Substitutions in an antibody Fv against a Nocardia hemerythrin-like protein

The target was a hemerythrin-like domain-containing protein from Nocardia, possibly a single domain of it: MTDRHHRNVVELLVLQHNRMRELLEEMLASVGQERRASFEEFVRWLAVHEATEAELMQGTAPGR

The starting Fv, numbered sequentially along each chain: VH: QVQLVQSGAEVKKPGASVKVSCKASGYTFTDFRLHWVRQAPGQGLEWMGYINPNDGIGKYNEKFKGKATMTSDTSASTAYMELSSLRSDDTAVYYCARRSPDSGTALDYWGQGTTVTVSS VL: DIVMTQSPSTLSASVGDRVTITCKASQSLVFSLAWYQQKPGKAPKLLISDASTLQSGVPSRFSGSGSGTEFTLTISSLQPDDFATYFCQQYIILPKTFGQGTKLEIK

Every structure and binding effect described here was predicted by computation, not measured.

The first variant changed heavy-chain aspartate 31 to serine, phenylalanine 32 to tyrosine, arginine 33 to leucine and serine 103 to glycine. It showed greatly reduced predicted binding. Heavy-chain Arg33 had formed salt bridges with target Glu26 and Glu34, while its neighbour Phe32 lay against target Gln33. Leucine cannot pair with carboxylates, a likely cost, although the variant could not be placed reliably and no substitution was tested alone. The starting design remained the running best.

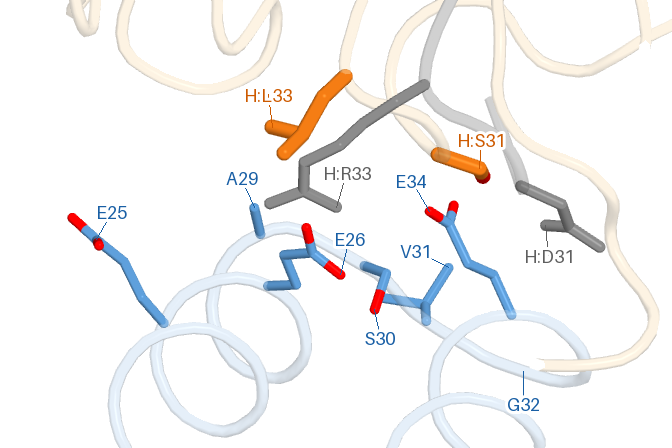
Heavy-chain arginine 33 to leucine and aspartate 31 to serine, with old side chains gray, new ones orange and target residues, including Glu26 and Glu34, blue. Here and below, any dashes link polar atoms that lie close in one sampled model; the text counts only contacts that most of the models share.

According to the prediction, changing heavy-chain aspartate 31 to isoleucine, arginine 99 to leucine and proline 101 to alanine, with light-chain serine 28 to threonine, made the binder far worse at holding the target. No dependable complex emerged. Heavy-chain Arg99 had paired with target Glu26, Glu34 and Glu41, whereas the other replaced residues only grazed the surface, so losing its charge was a plausible cause.

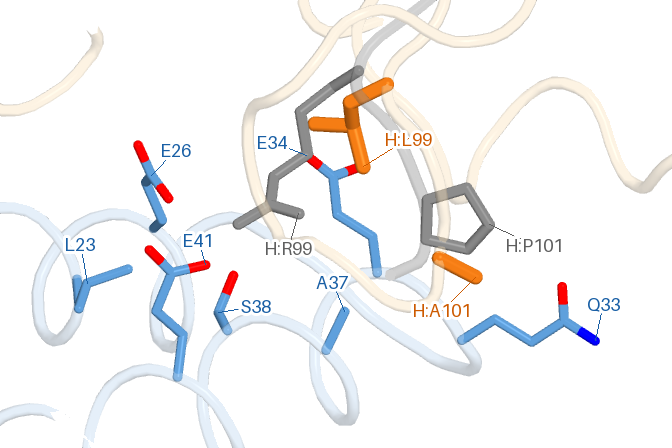
Heavy-chain arginine 99 to leucine and proline 101 to alanine, with target Glu26, Glu34, Ala37 and Glu41.

Changing heavy-chain arginine 99 to asparagine and serine 103 to lysine, with light-chain phenylalanine 31 to methionine and tyrosine 91 to glutamine, seemed to diminish predicted affinity sharply. The same arginine was gone, as was the ring of light-chain Phe31, which had rested on target Trp45 and Val48. Either loss could have mattered, but the model was too uncertain to show new contacts.

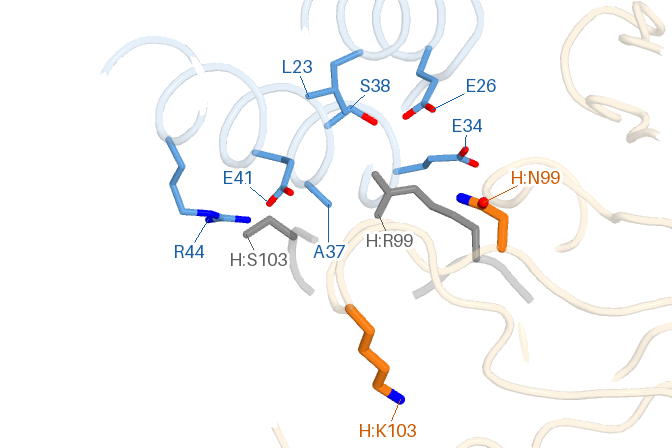
Heavy-chain arginine 99 to asparagine and serine 103 to lysine, with target Glu26, Glu34, Glu41 and Arg44.

Four changes were made to the starting design: heavy-chain threonine 30 to valine, asparagine 52 to tyrosine and asparagine 54 to valine, and light-chain valine 30 to serine. The predicted outcome for binding was a decline. Both asparagines had hydrogen-bonded to the backbone of target Ala29, and light-chain Val30 had touched target Trp45. The new arrangement was unresolved, but removing the small amides or the nonpolar contact may have been responsible.

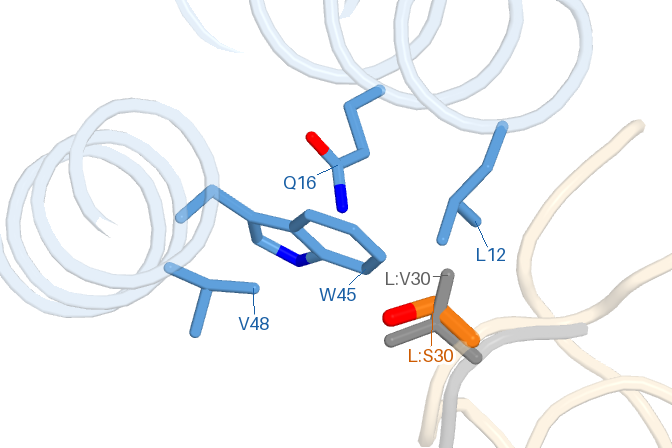
Light-chain valine 30 to serine, with target Leu12, Gln16, Trp45 and Val48.

The next change was light-chain isoleucine 93 to leucine, and the modelled hold was neither appreciably tighter nor looser. Leucine kept the contact with target Leu15 and also reached Asn18, but exchanging these similar side chains brought no clear advantage, and the substitution was set aside.

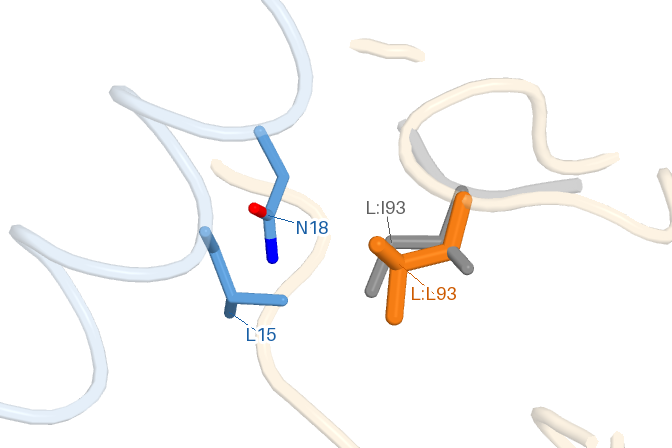
Light-chain isoleucine 93 to leucine, with target Leu15 and Asn18.

The variant combining heavy-chain aspartate 31 to methionine with light-chain isoleucine 93 to lysine showed much weaker predicted binding. It had no trustworthy placement on the target. The aspartate had been peripheral, while the isoleucine had lain against target Leu15, a nonpolar partner that probably suited a charged lysine poorly.

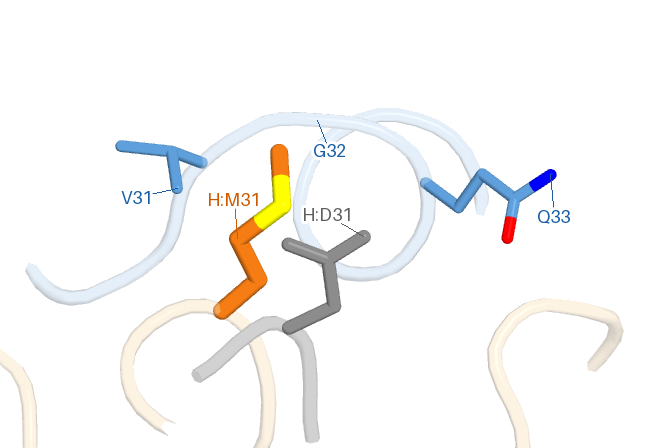
Heavy-chain aspartate 31 to methionine, with target Val31, Gly32 and Gln33.

By the prediction, light-chain valine 30 to phenylalanine and leucine 94 to arginine made the binder better at holding the target. The phenylalanine kept the contact with target Trp45 and extended to Val48. The arginine stayed against target Glu22, adding a backbone hydrogen bond to it and a salt bridge to Glu25. Light-chain Lys96 also paired with target Glu22, though it neared the like charge of Arg19, and salt bridges to target Glu41 and Arg44 were lost. Broader nonpolar cover, better charge matching or both could explain the gain. This variant became the running best.

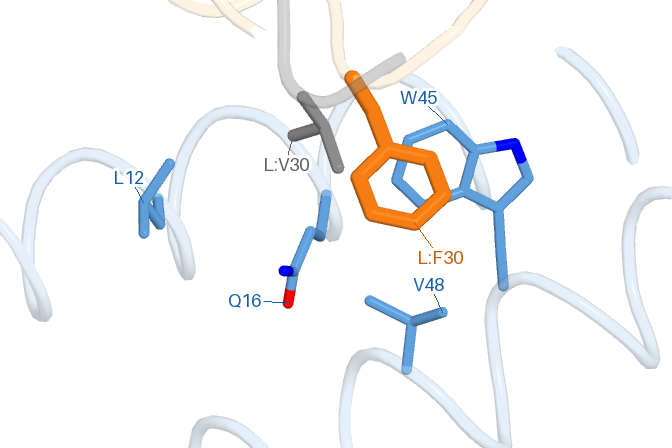
Light-chain valine 30 to phenylalanine, with target Leu12, Gln16, Trp45 and Val48.

On this background, light-chain isoleucine 93 to leucine seemed to enhance predicted affinity, and it was carried forward. Where isoleucine had met target Leu15, leucine also reached Asn18 and Arg19, and the backbone of light-chain Ile92 gained a hydrogen bond to that arginine. The improvement came even though heavy-chain Arg99 lost its salt bridges to target Glu26 and Glu34. A previously neutral substitution had become useful, perhaps because the adjacent light-chain Arg94 had changed how the loop sat.

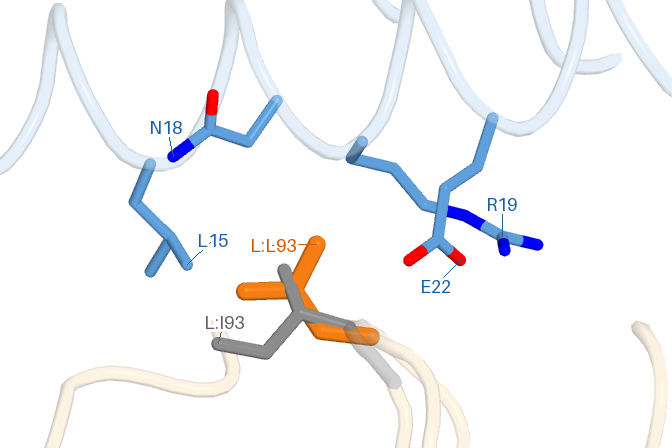
Light-chain isoleucine 93 to leucine, with target Leu15, Asn18, Arg19 and Glu22.

Two changes were made to the heavy chain: aspartate 31 to glutamate and aspartate 108 to alanine. The computed outcome was an improvement, giving a new running best. Heavy-chain Asp31 had rested on target Gly32; the longer glutamate also met target Val31, hydrogen-bonded to Gln33 and made a backbone-to-backbone bond with Glu34. Heavy-chain Arg33 and Arg99 regained salt bridges as well. Extra reach was a reasonable explanation, though position 108, without lasting target contact before or after, may have contributed indirectly.

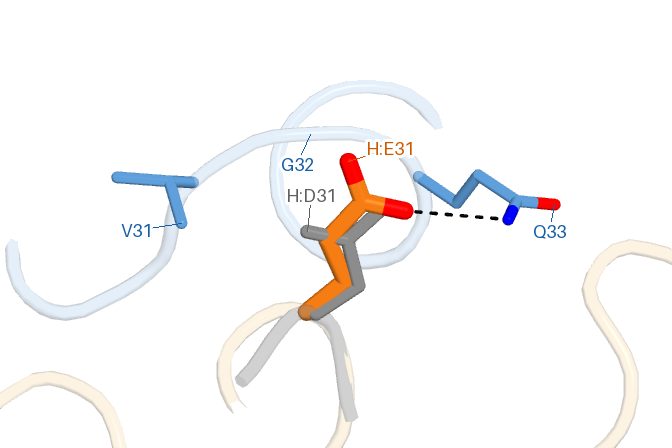
Heavy-chain aspartate 31 to glutamate, with target Val31, Gly32 and Gln33.

The next changes were heavy-chain threonine 30 to valine and light-chain phenylalanine 30 to tryptophan, serine 32 to alanine and isoleucine 92 to proline. The predicted hold was looser. Light-chain Phe30 had by now settled among target Leu12, Leu15, Gln16 and Trp45, whereas tryptophan met only Trp45 and Val48. The proline kept contact with target Arg19 but gave up Leu15 and Trp45. Poorer cover of this largely nonpolar patch probably contributed.

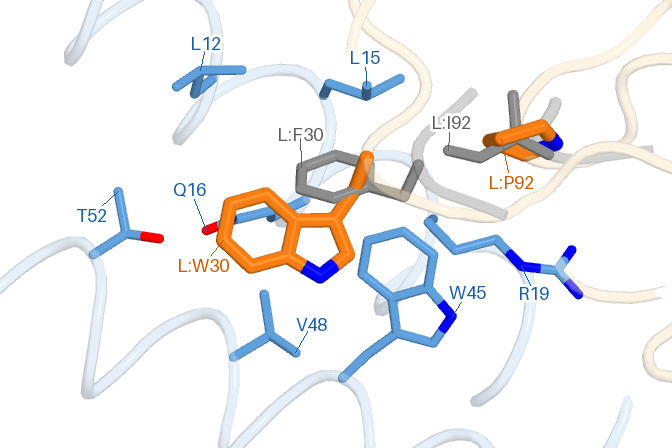
Light-chain phenylalanine 30 to tryptophan and isoleucine 92 to proline, with target Leu12, Leu15, Arg19 and Trp45.

The variant with heavy-chain proline 101 to tyrosine and light-chain serine 28 to glycine showed essentially unchanged predicted binding and was not kept. Where proline had only brushed the surface, tyrosine lay against target Gln33, Arg36 and Ala37 and hydrogen-bonded to Glu40. The glycine remained marginal, and heavy-chain Arg99 lost its bridge to target Glu26. The contacts did not clearly explain the lack of gain.

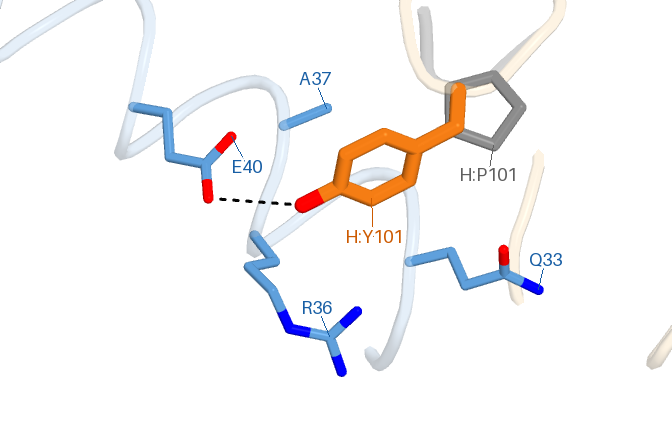
Heavy-chain proline 101 to tyrosine, with target Gln33, Arg36, Ala37 and Glu40.

According to the prediction, heavy-chain arginine 99 to asparagine with light-chain phenylalanine 30 to glutamine made the binder worse at holding the target. The asparagine offered a hydrogen bond to target Glu34 in place of salt bridges to Glu26 and Glu34. The glutamine retained target Trp45 but lost Leu12, Leu15 and Gln16. Neutral amides appeared to be poor replacements for the charge, the ring or both.

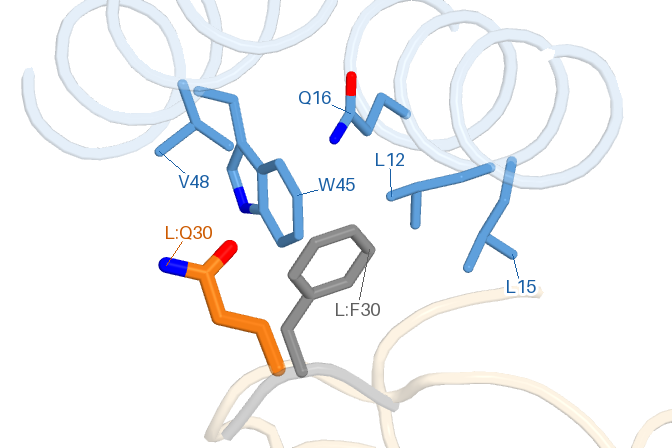
Light-chain phenylalanine 30 to glutamine, with target Leu12, Leu15, Gln16 and Trp45.

Heavy-chain aspartate 55 to tyrosine with light-chain serine 28 to lysine seemed to diminish modelled affinity. Both larger side chains made glancing contacts closer, tyrosine with target Ala29 and lysine with target Leu12. Heavy-chain Arg99 lost its salt bridges, but that had also happened in an improved variant, so the cause remained unclear.

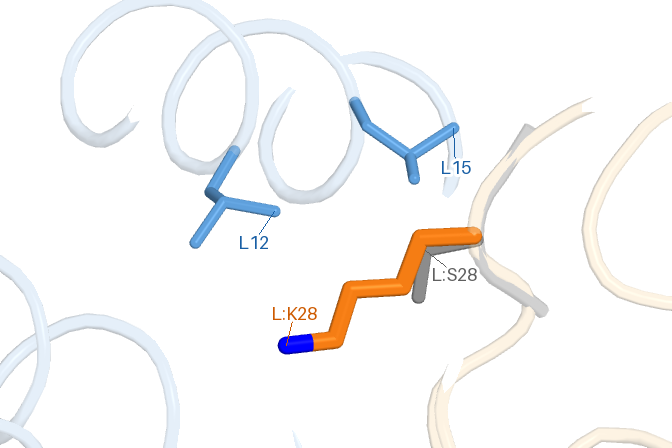
Light-chain serine 28 to lysine, with target Leu12 and Leu15.

Four changes were made to the running best: heavy-chain aspartate 55 to asparagine and threonine 105 to serine, and light-chain aspartate 50 to lysine and isoleucine 92 to leucine. The predicted outcome was an improvement, and all were kept. The serine hydrogen-bonded to target Arg19, which threonine had scarcely reached. The leucine gave up target Leu15 but stayed against Arg19 and Trp45, with a backbone hydrogen bond to Arg19. Better engagement of that arginine may have outweighed placing the new lysine near the like charge of target Arg44, although no substitution could be credited alone.

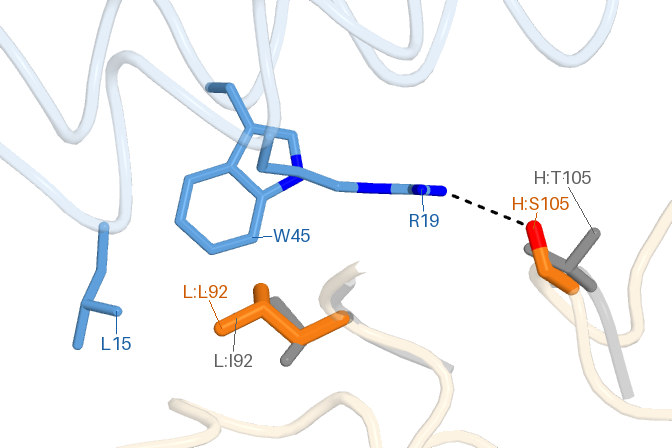
Light-chain isoleucine 92 to leucine and heavy-chain threonine 105 to serine, with target Leu15, Arg19 and Trp45.

The next changes were heavy-chain serine 105 to lysine and light-chain leucine 92 to lysine. The computed hold was far looser. Both replaced residues had hydrogen-bonded to target Arg19, so lysines there would probably have been repelled, though no reliable structure was available to show it.

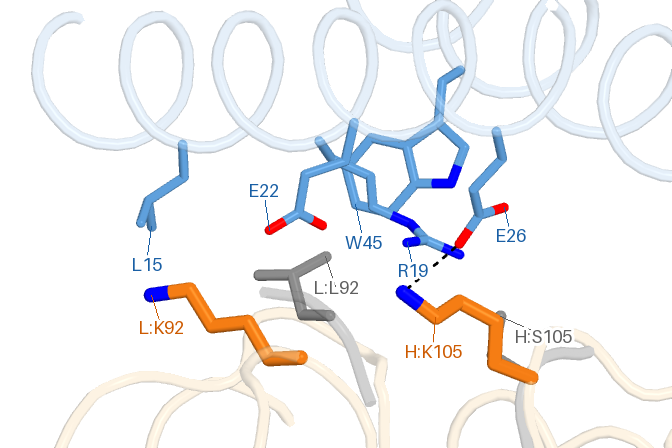
Light-chain leucine 92 to lysine and heavy-chain serine 105 to lysine, with target Arg19, Glu22 and Trp45.

The best design overall carried heavy-chain Glu31, Asn55, Ser105 and Ala108 and light-chain Phe30, Lys50, Leu92, Leu93 and Arg94, and was predicted to bind far better than the start: VH: QVQLVQSGAEVKKPGASVKVSCKASGYTFTEFRLHWVRQAPGQGLEWMGYINPNNGIGKYNEKFKGKATMTSDTSASTAYMELSSLRSDDTAVYYCARRSPDSGSALAYWGQGTTVTVSS VL: DIVMTQSPSTLSASVGDRVTITCKASQSLFFSLAWYQQKPGKAPKLLISKASTLQSGVPSRFSGSGSGTEFTLTISSLQPDDFATYFCQQYLLRPKTFGQGTKLEIK

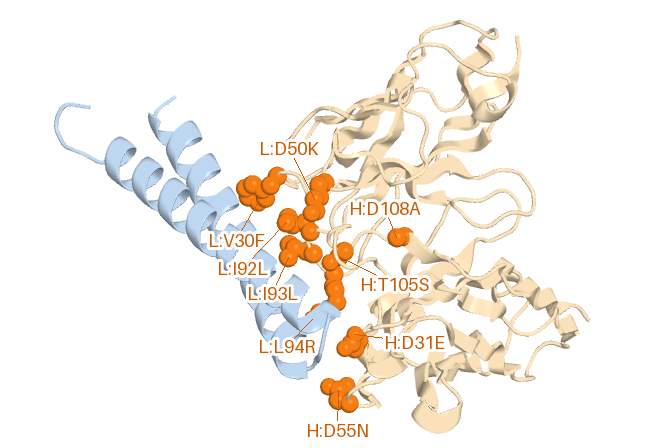
The whole final complex, with the target pale blue, the binder pale orange and side chains that differ from the start as orange spheres.

The predictions favored positive side chains facing the target's glutamates: heavy-chain Arg33 at target Glu26 and Glu34, and light-chain Arg94 and heavy-chain Lys59 at target Glu25. Every variant lacking heavy-chain Arg99 fared worse, although each carried other substitutions and its salt bridges were absent from the final model. Along target residues 29 to 34, the favored design used heavy-chain Glu31, Asn52 and Asn54 for hydrogen bonds and Phe32 for packing.

Over target Leu12, Leu15 and Trp45, the predictions favored light-chain Phe30, and around target Arg19 they favored uncharged partners, namely light-chain Leu92 and Leu93 and heavy-chain Ser105. They disfavored variants with lysine at those three positions, or with a polar residue or tryptophan at light-chain position 30, though these were all tested in combinations. Variants that added bulk at the edge of the interface gained contacts without improving predicted binding.